Client: A histidine sits among arginines on one helix of this site. The target is a BolA family transcriptional regulator from Pseudomonadota, possibly a single domain of it.

Target: MEPSSRQDRITARLEQTFSPTTLTVRDVSAQHYGHAGWREGGETHFEVEILADELTALGRVDAHRRINDALADELEAGLHALQIKVLR

Starting antibody Fv: VH: QVQLPESGPRLVKPSETLSLTCSVSGEFIFIRGYWWTWIRQHPGKGLEWIGNITYDEFSNYSPSLKTRLTISIDTSKNQFYLRLNSATAADTAVYYCARSLNYLYFPADPEEETDVWGQGTTVTVSS VL: DIVMTQSPLSLPVTPGEPASISCRSSQSHSKYFLYDYLDWYLQKPGQSPQLLIYLADIRASGVPDRFSGSGSGTYFTLKISRVEAEDVGVYYCMQDSGFGRTFGQGTKVEIK

Structure prediction before any mutation:
């Protein structure tokens, strides 16, 4: 309905956009936030593993672009690191 | 054409702060999509990543340096900075600034898919 | 946490020969997924480093197709199909963990 965390919002957006067979979204922000000039309770670093037919049909740069496009609102709102593994 | 000249004092005394400026020309530093990065190279040695910063002041620091390290950015001056406190002789190196690819963002033009590096500046820490 | 180990550290080649350099990451803790976020750089004598390959196997803008990258996870290879005199210098791999970047120690390629 209205996900409260960035992790929930990323998960919901990727499920809506790609209908993945597998999706793992992890907030890893606590591992490296120490010296950022901003700190709003984390939610800046995420890891994503995703299996979706339309993504596996793309080259890796195009798959990254498609995922970044889907997450544009989060990138503008403070998502600073996203590591993506497109599963096959 | 984007250029990233480094500037600052080339001789620093032990215990003083090492301070460098990277001046970016040919594009605006406030665009997102890049890491603004500091790297150094000790005499006769390989490259060592120091840290980076985004235009909105999010930064990452090398764990070995983070207790002494500050990287900052001033988008109005189109510059970003390195400050390394409590300098020792082990900090003697060539210092580079760079615009590094950020894998969250790829430019629409594939010809822009590369790094840009400054020419480097040698900083010596000695009495 | 991550240590990048290159092999060999010194690689003499004859022009026209192929060359191959490997890069292996350590995994001291299992808190990181080591994705294919590995880059290759060349530092020619007297010059700043330049990006050759990013995302393990994608050539950066302006890089000749004699350079190719491969590998995933913890083991990566850079190949030069036919070394030219202008290819001499020190080659570095660099892995991005999402929390910072780490260079390998370098591989010196020289004509001999």
């Amino acid at each position: 309905m209205e996900p409260s965390s960035r992790q929930d919002r990323i998960t919901a957006r990727l499920e809506q956009t790609f209908s993945p067979t597998t999706l793992t979204v992890r907030d890893v922000s606590a591992q490296h936030y120490g010296h950022a000039g901003w700190r709003e309770g984390g939610e800046t670093h995420f890891e994503v593993e995703i299996l979706a037919d339309e993504l596996t049909a793309l080259g890796r740069v195009d798959a990254h672009r498609r995922i970044n496009d889907a997450l544009a609102d989060e990138l503008e709102a403070g998502l600073h690191a996203l590591q993506i593994k497109v599963l096959r | 054409q984007v250029q990233l000249p480094e500037s600052g004092p080339r001789l620093v005394k032990p215990s003083e702060t090492l301070s460098l400026t990277c001046s970016v020309s040919g594009e605006f530093i406030f665009i997102r999509g890049y890491w603004w990065t500091w790297i150094r190279q000790h005499p006769g040695k390989g490259l060592e990543w120091i840290g980076n910063i985004t235009y909105d002041e999010f930064s990452n620091y090398s764990p070995s340096l983070k207790t002494r390290l500050t990287i900052s950015i001033d988008t109005s001056k189109n510059q970003f900075y390195l400050r390394l406190n409590s300098a020792t002789a082990a900090d003697t190196a060539v210092y580079y600034c760079a615009r590094s690819l950020n894998y969250l963002y790829f430019p629409a033009d594939p010809e822009e898919e590369t790094d840009v590096w400054g020419q480097g500046t040698t900083v010596t820490v000695s009495s | 946490d991550i240590v990048m180990t290159q092999s060999p550290l010194s690689l003499p080649v004859t022009p026209g020969e192929p060359a191959s350099i490997s890069c292996r990451s350590s995994q001291s803790h299992s808190k990181y997924f080591l994705y294919d976020y590995l880059d290759w750089y060349l530092q020619k004598p007297g010059q700043s480093p330049q990006l050759l390959i990013y995302l393990a196997d994608i050539r950066a803008s302006g890089v000749p197709d004699r350079f190719s990258g491969s590998g995933s996870g913890t083991y990566f290879t850079l190949k030069i199909s036919r070394v030219e005199a202008e290819d001499v210098g020190v080659y570095y791999c660099m892995q991005d963990s999402g929390f910072g970047r780490t260079f390998g120690q370098g591989t010196k390629v020289e004509i001999k």

How should I read the trials?

Consultant: All structures and outcomes here are computed, with no laboratory measurement behind them. That histidine is target H64, near R60, V61 and R65. Each trial is compared with the template, the best design so far. Numbering runs sequentially along each chain.

Client: First, what about F to L at heavy position 106, in CDR-H3?

Consultant: The predicted effect is positive, making this the template. F106 lies against target V61, H64 and R65; leucine keeps V61 and adds a backbone hydrogen bond to R65. A smaller hydrophobic side chain may let the loop settle better on this helix.

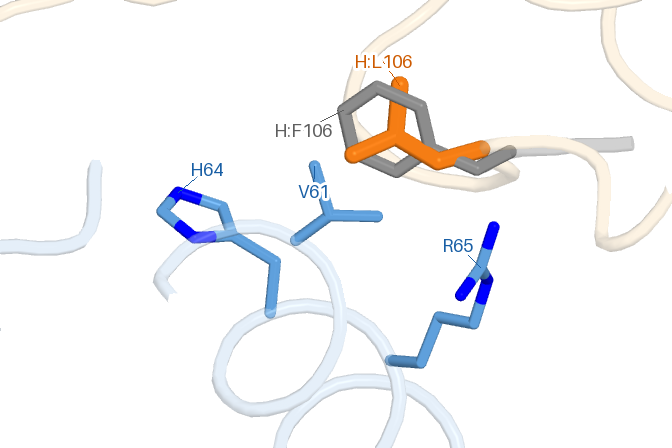
Heavy F to L at position 106 by target V61, H64 and R65, with the old side chain gray, the new orange and target residues blue. Each close-up shows one of several predicted models, with close polar atoms joined by dashes; the discussion ignores those that don't recur across predictions.

Client: And P to R at heavy position 107, with A to L at light position 56?

Consultant: The pair comes out ahead in the prediction and carries forward. Arginine loses proline's backbone hydrogen bond to target R65, while light 56 only grazes target R60 either way. However, heavy L106 gains contact with target H64, light L55 with V61, and heavy K66 with H35. The benefit may be indirect, and neither mutation can be credited alone.

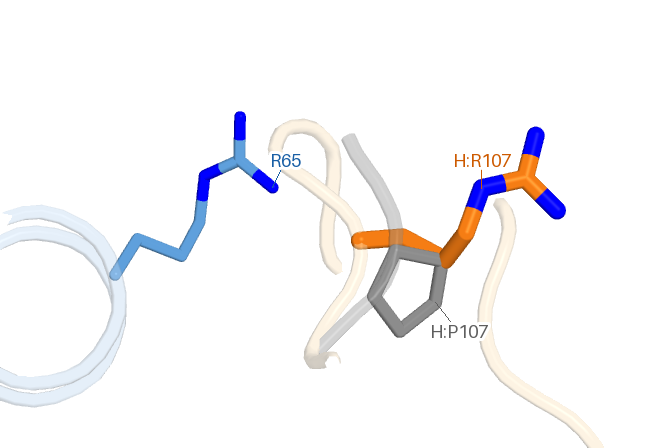
Heavy P to R at position 107 by target R65.

Client: What does L to Q at heavy position 106 do?

Consultant: It is predicted to diminish binding sharply. No reliable pose emerges. Phenylalanine and leucine both cover target V61, so a polar amide probably suits this greasy spot poorly.

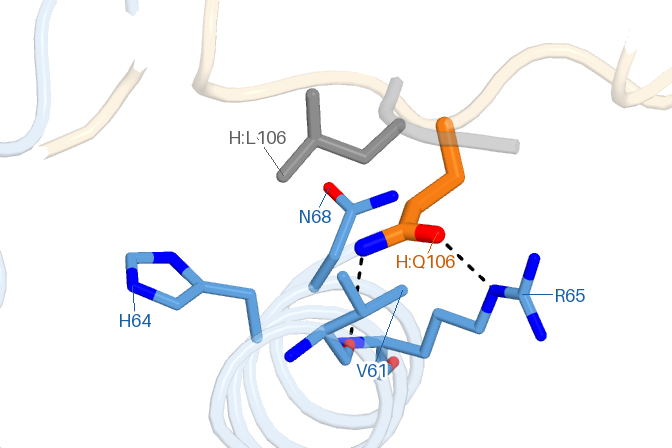
Heavy L to Q at position 106 by target V61, H64, R65 and N68.

Client: How about F to E at light position 99, in CDR-L3?

Consultant: The predicted effect is strongly negative. The ring nestles among target V28, Q31, H32 and H45, whereas glutamate only brushes H32. A charged group seems a poor substitute for that broad surface.

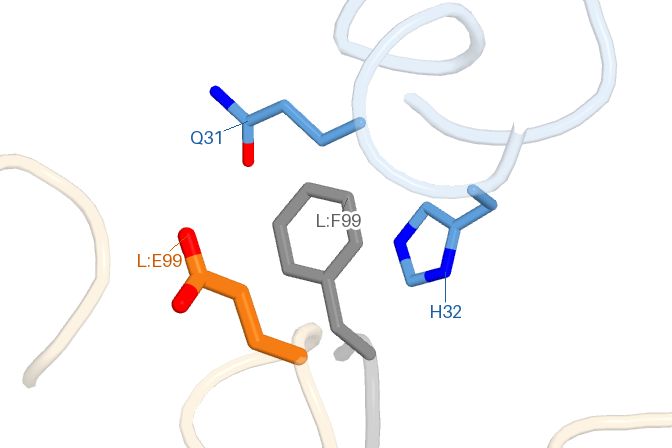
Light F to E at position 99 by target Q31 and H32, the old binder laid onto the new pose.

Client: Next, I to W at heavy position 53, with D to E at light position 57?

Consultant: They come out far behind in the prediction. Heavy 53, in CDR-H2, has no lasting target contact either way, and light 57 keeps its salt bridge to target R60. These contacts leave the drop unexplained, though tryptophan's bulk might distort its loop.

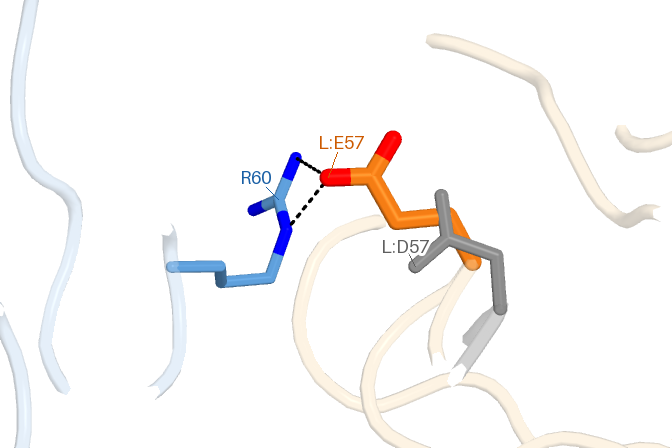
Light D to E at position 57 by target R60.

Client: And two heavy mutations, I to T at position 53 and L to F at position 104?

Consultant: Together they are expected to hurt badly. Position 53 still has no steady contact. At 104, in CDR-H3, phenylalanine keeps target L82 and the backbone hydrogen bond to N68, but trades L75 and H80 for A81. Neighboring heavy Y103 and L106 lose backbone hydrogen bonds, suggesting a shifted loop. Either mutation could be responsible.

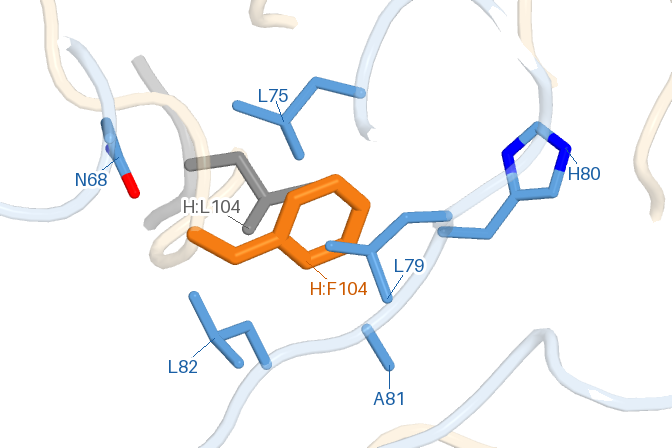
Heavy L to F at position 104 by target N68, L75, L79, H80, A81 and L82.

Client: What about F to M at light position 99?

Consultant: The predicted effect is negative, though milder than with glutamate. Methionine merely skims target Q31 and H32, losing V28 and H45. Hydrophobicity alone seems insufficient; a flat ring probably fits better against the histidines.

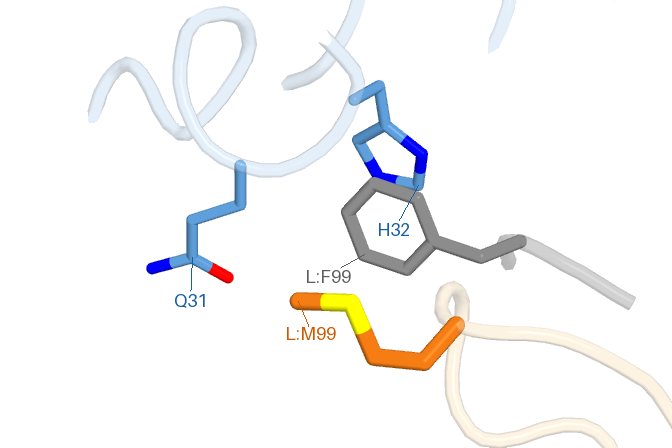
Light F to M at position 99 by target Q31 and H32, the old binder laid onto the new pose.

Client: Then L to D at heavy position 104, with Y to F at heavy position 105?

Consultant: This is predicted to diminish binding greatly. The model finds no dependable placement. Putting a charge against target L75 and L82 is plausibly costly, while heavy Y105 only grazes target N68 and L75, but the mutations cannot be separated here.

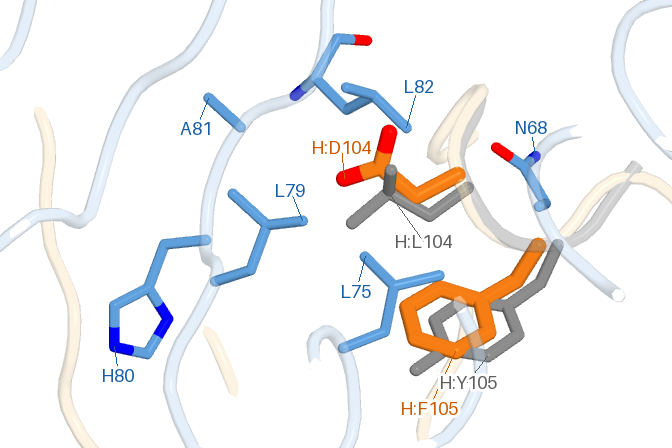
Heavy L to D at position 104 and Y to F at position 105 by target N68, L75, L79, H80, A81 and L82.

Client: How does F to H at heavy position 58 fare, in CDR-H2?

Consultant: It falls far behind in the prediction. Phenylalanine spans target T44, H45 and H80; histidine retains only H80. Its smaller, more polar ring apparently covers too little.

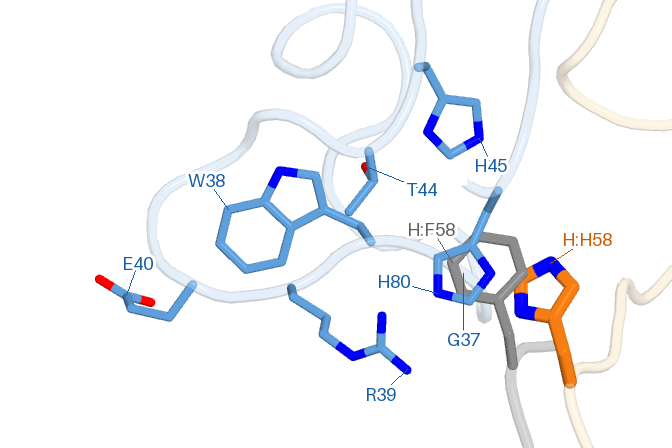
Heavy F to H at position 58 by target G37, W38, R39, E40, T44, H45 and H80.

Client: And Y to F at light position 37, in CDR-L1?

Consultant: Expect it to hurt substantially. Tyrosine hydrogen bonds to target H64 and the I84 backbone. Phenylalanine still rests on Q83 but loses those bonds, so the hydroxyl probably anchors the loop between helix and strand.

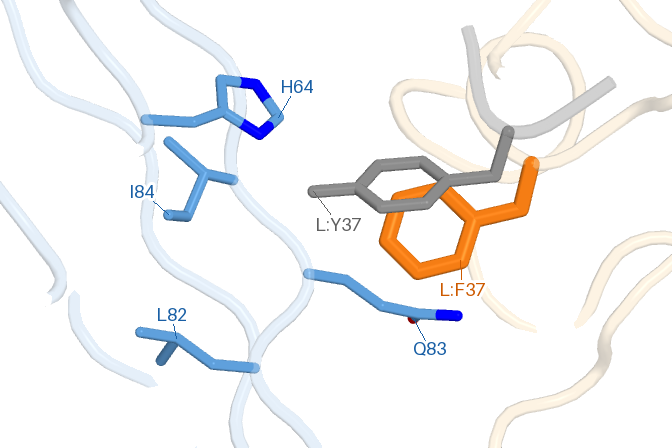
Light Y to F at position 37 by target H64, L82, Q83 and I84.

Client: What of L to I at light position 55, in CDR-L2?

Consultant: The predicted effect is heavily negative. Leucine contacts target R60, V61 and H64, with a backbone hydrogen bond to R60. Isoleucine keeps only the packing against R60, perhaps because branching nearer the backbone alters its fit.

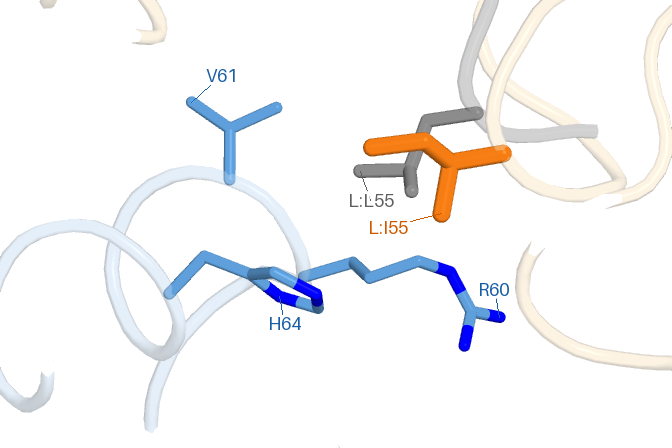
Light L to I at position 55 by target R60, V61 and H64.

Client: And L to F at heavy position 104 by itself?

Consultant: It comes out far behind in the prediction, with no trustworthy pose. This mutation therefore suffices without the one at heavy 53. The hollow by target L75, H80 and L82 seems ill shaped for a rigid ring.

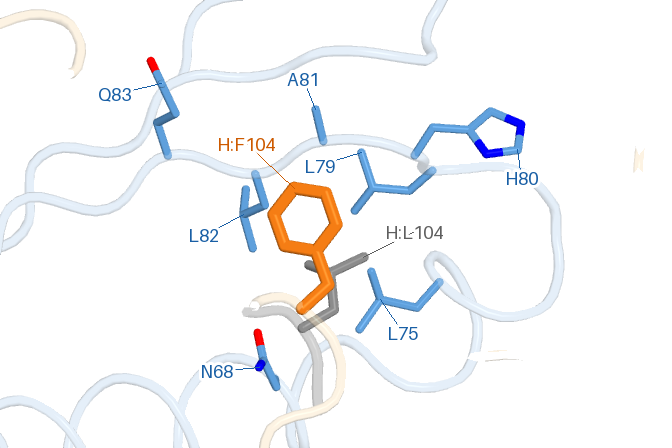
Heavy L to F at position 104 by target N68, L75, L79, H80, A81, L82 and Q83.

Client: How about Y to E at heavy position 105?

Consultant: It is expected to hurt considerably. Glutamate actually touches target L75 more than tyrosine does, while the backbone hydrogen bond to target R65 shifts from heavy L106 to R107 and A108. A charge beside leucine may be unfavorable, or tyrosine may support the loop's shape.

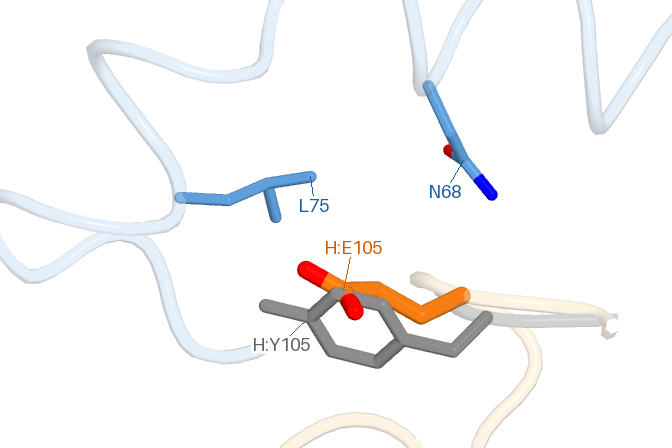
Heavy Y to E at position 105 by target N68 and L75.

Client: And T to Y at heavy position 54, in CDR-H2?

Consultant: The predicted effect is about neutral, so the template stays. Tyrosine leans on target H80, which threonine hardly reaches, but added contact brings no clear gain.

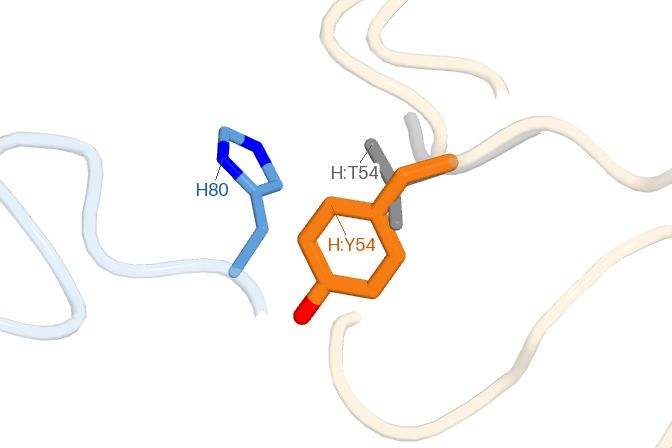
Heavy T to Y at position 54 by target H80.

Client: What about two light mutations, H to L at position 29 and S to Q at position 97?

Consultant: They are predicted to diminish binding severely. No credible pose remains. Light H29, in CDR-L1, has no steady target contact, and S97, in CDR-L3, just brushes target Q83, so their contacts offer little explanation.

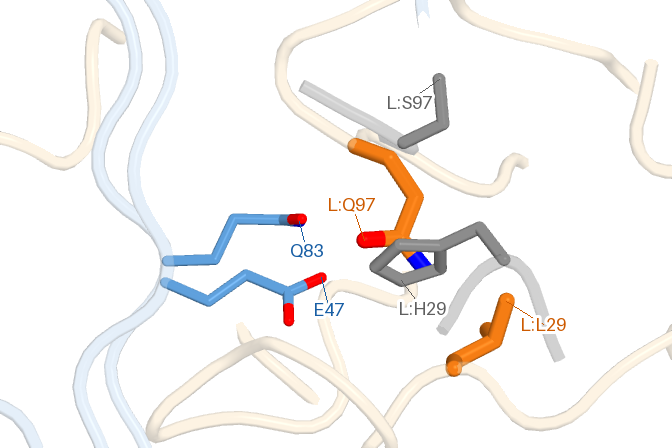
Light H to L at position 29 and S to Q at position 97 by target E47 and Q83, the variant laid onto the earlier pose.

Client: And in the light chain, L to Q at position 55 with D to F at position 96?

Consultant: The predicted effect is strongly negative. The complex has no well-defined pose. Light L55's fit against the helix and D96's backbone hydrogen bond to target Q83 are both at stake, so either mutation could matter.

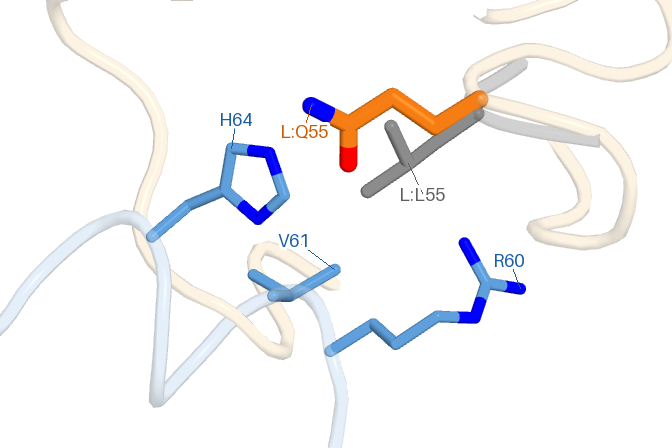
Light L to Q at position 55 by target R60, V61 and H64, the variant laid onto the earlier pose.

Client: What does S to D at light position 30 do, in CDR-L1?

Consultant: It is predicted to boost binding and becomes the template. Serine hydrogen bonds to target E47, while aspartate has no lasting target contact, so the contacts don't explain the gain. Heavy K66 also leaves target H35, as in many losing trials, suggesting that contact is dispensable.

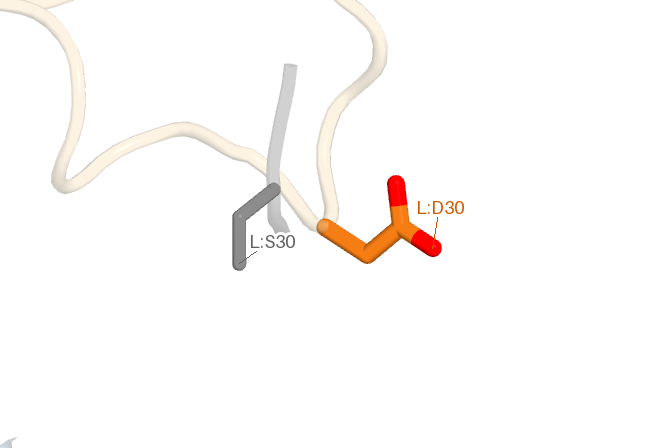
Light S to D at position 30, the old binder laid onto the new pose, with no target residue close enough to draw.

Client: Which design is best overall?

Consultant: This one, far ahead of the start in the prediction, with heavy L106 and R107 and light D30 and L56.

Final design: VH: QVQLPESGPRLVKPSETLSLTCSVSGEFIFIRGYWWTWIRQHPGKGLEWIGNITYDEFSNYSPSLKTRLTISIDTSKNQFYLRLNSATAADTAVYYCARSLNYLYLRADPEEETDVWGQGTTVTVSS VL: DIVMTQSPLSLPVTPGEPASISCRSSQSHDKYFLYDYLDWYLQKPGQSPQLLIYLLDIRASGVPDRFSGSGSGTYFTLKISRVEAEDVGVYYCMQDSGFGRTFGQGTKVEIK

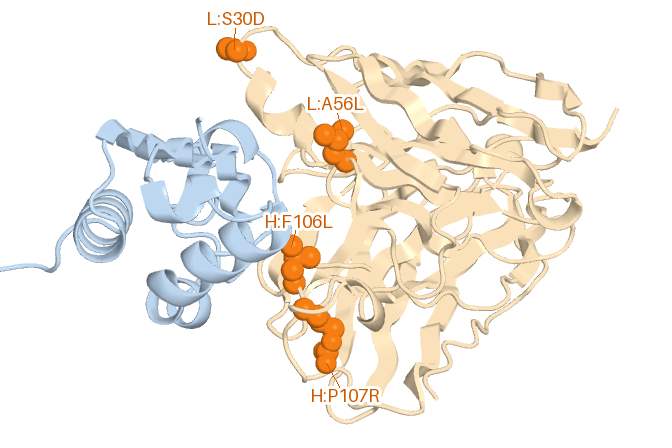
The final complex, target pale blue and binder pale orange, with side chains that differ from the start as orange spheres.

Client: So what does this target want?

Consultant: The predictions favor leucines at heavy 106 and light 55 against target V61 and H64, and at heavy 104 against L75 and L82. They favor phenylalanines at heavy 58 and light 99 beside the target's histidines, and tyrosine at light 37, hydrogen bonding to target H64 and I84. Salt bridges from heavy R32, light K31 and light D57 to target E76, E47 and R60, respectively, complete the modelled interface, though none is tested alone. Avoid polar replacements at the hydrophobic contacts, a ring at heavy 104, glutamate at heavy 105, isoleucine at light 55, and losing light 99's ring or light 37's hydroxyl.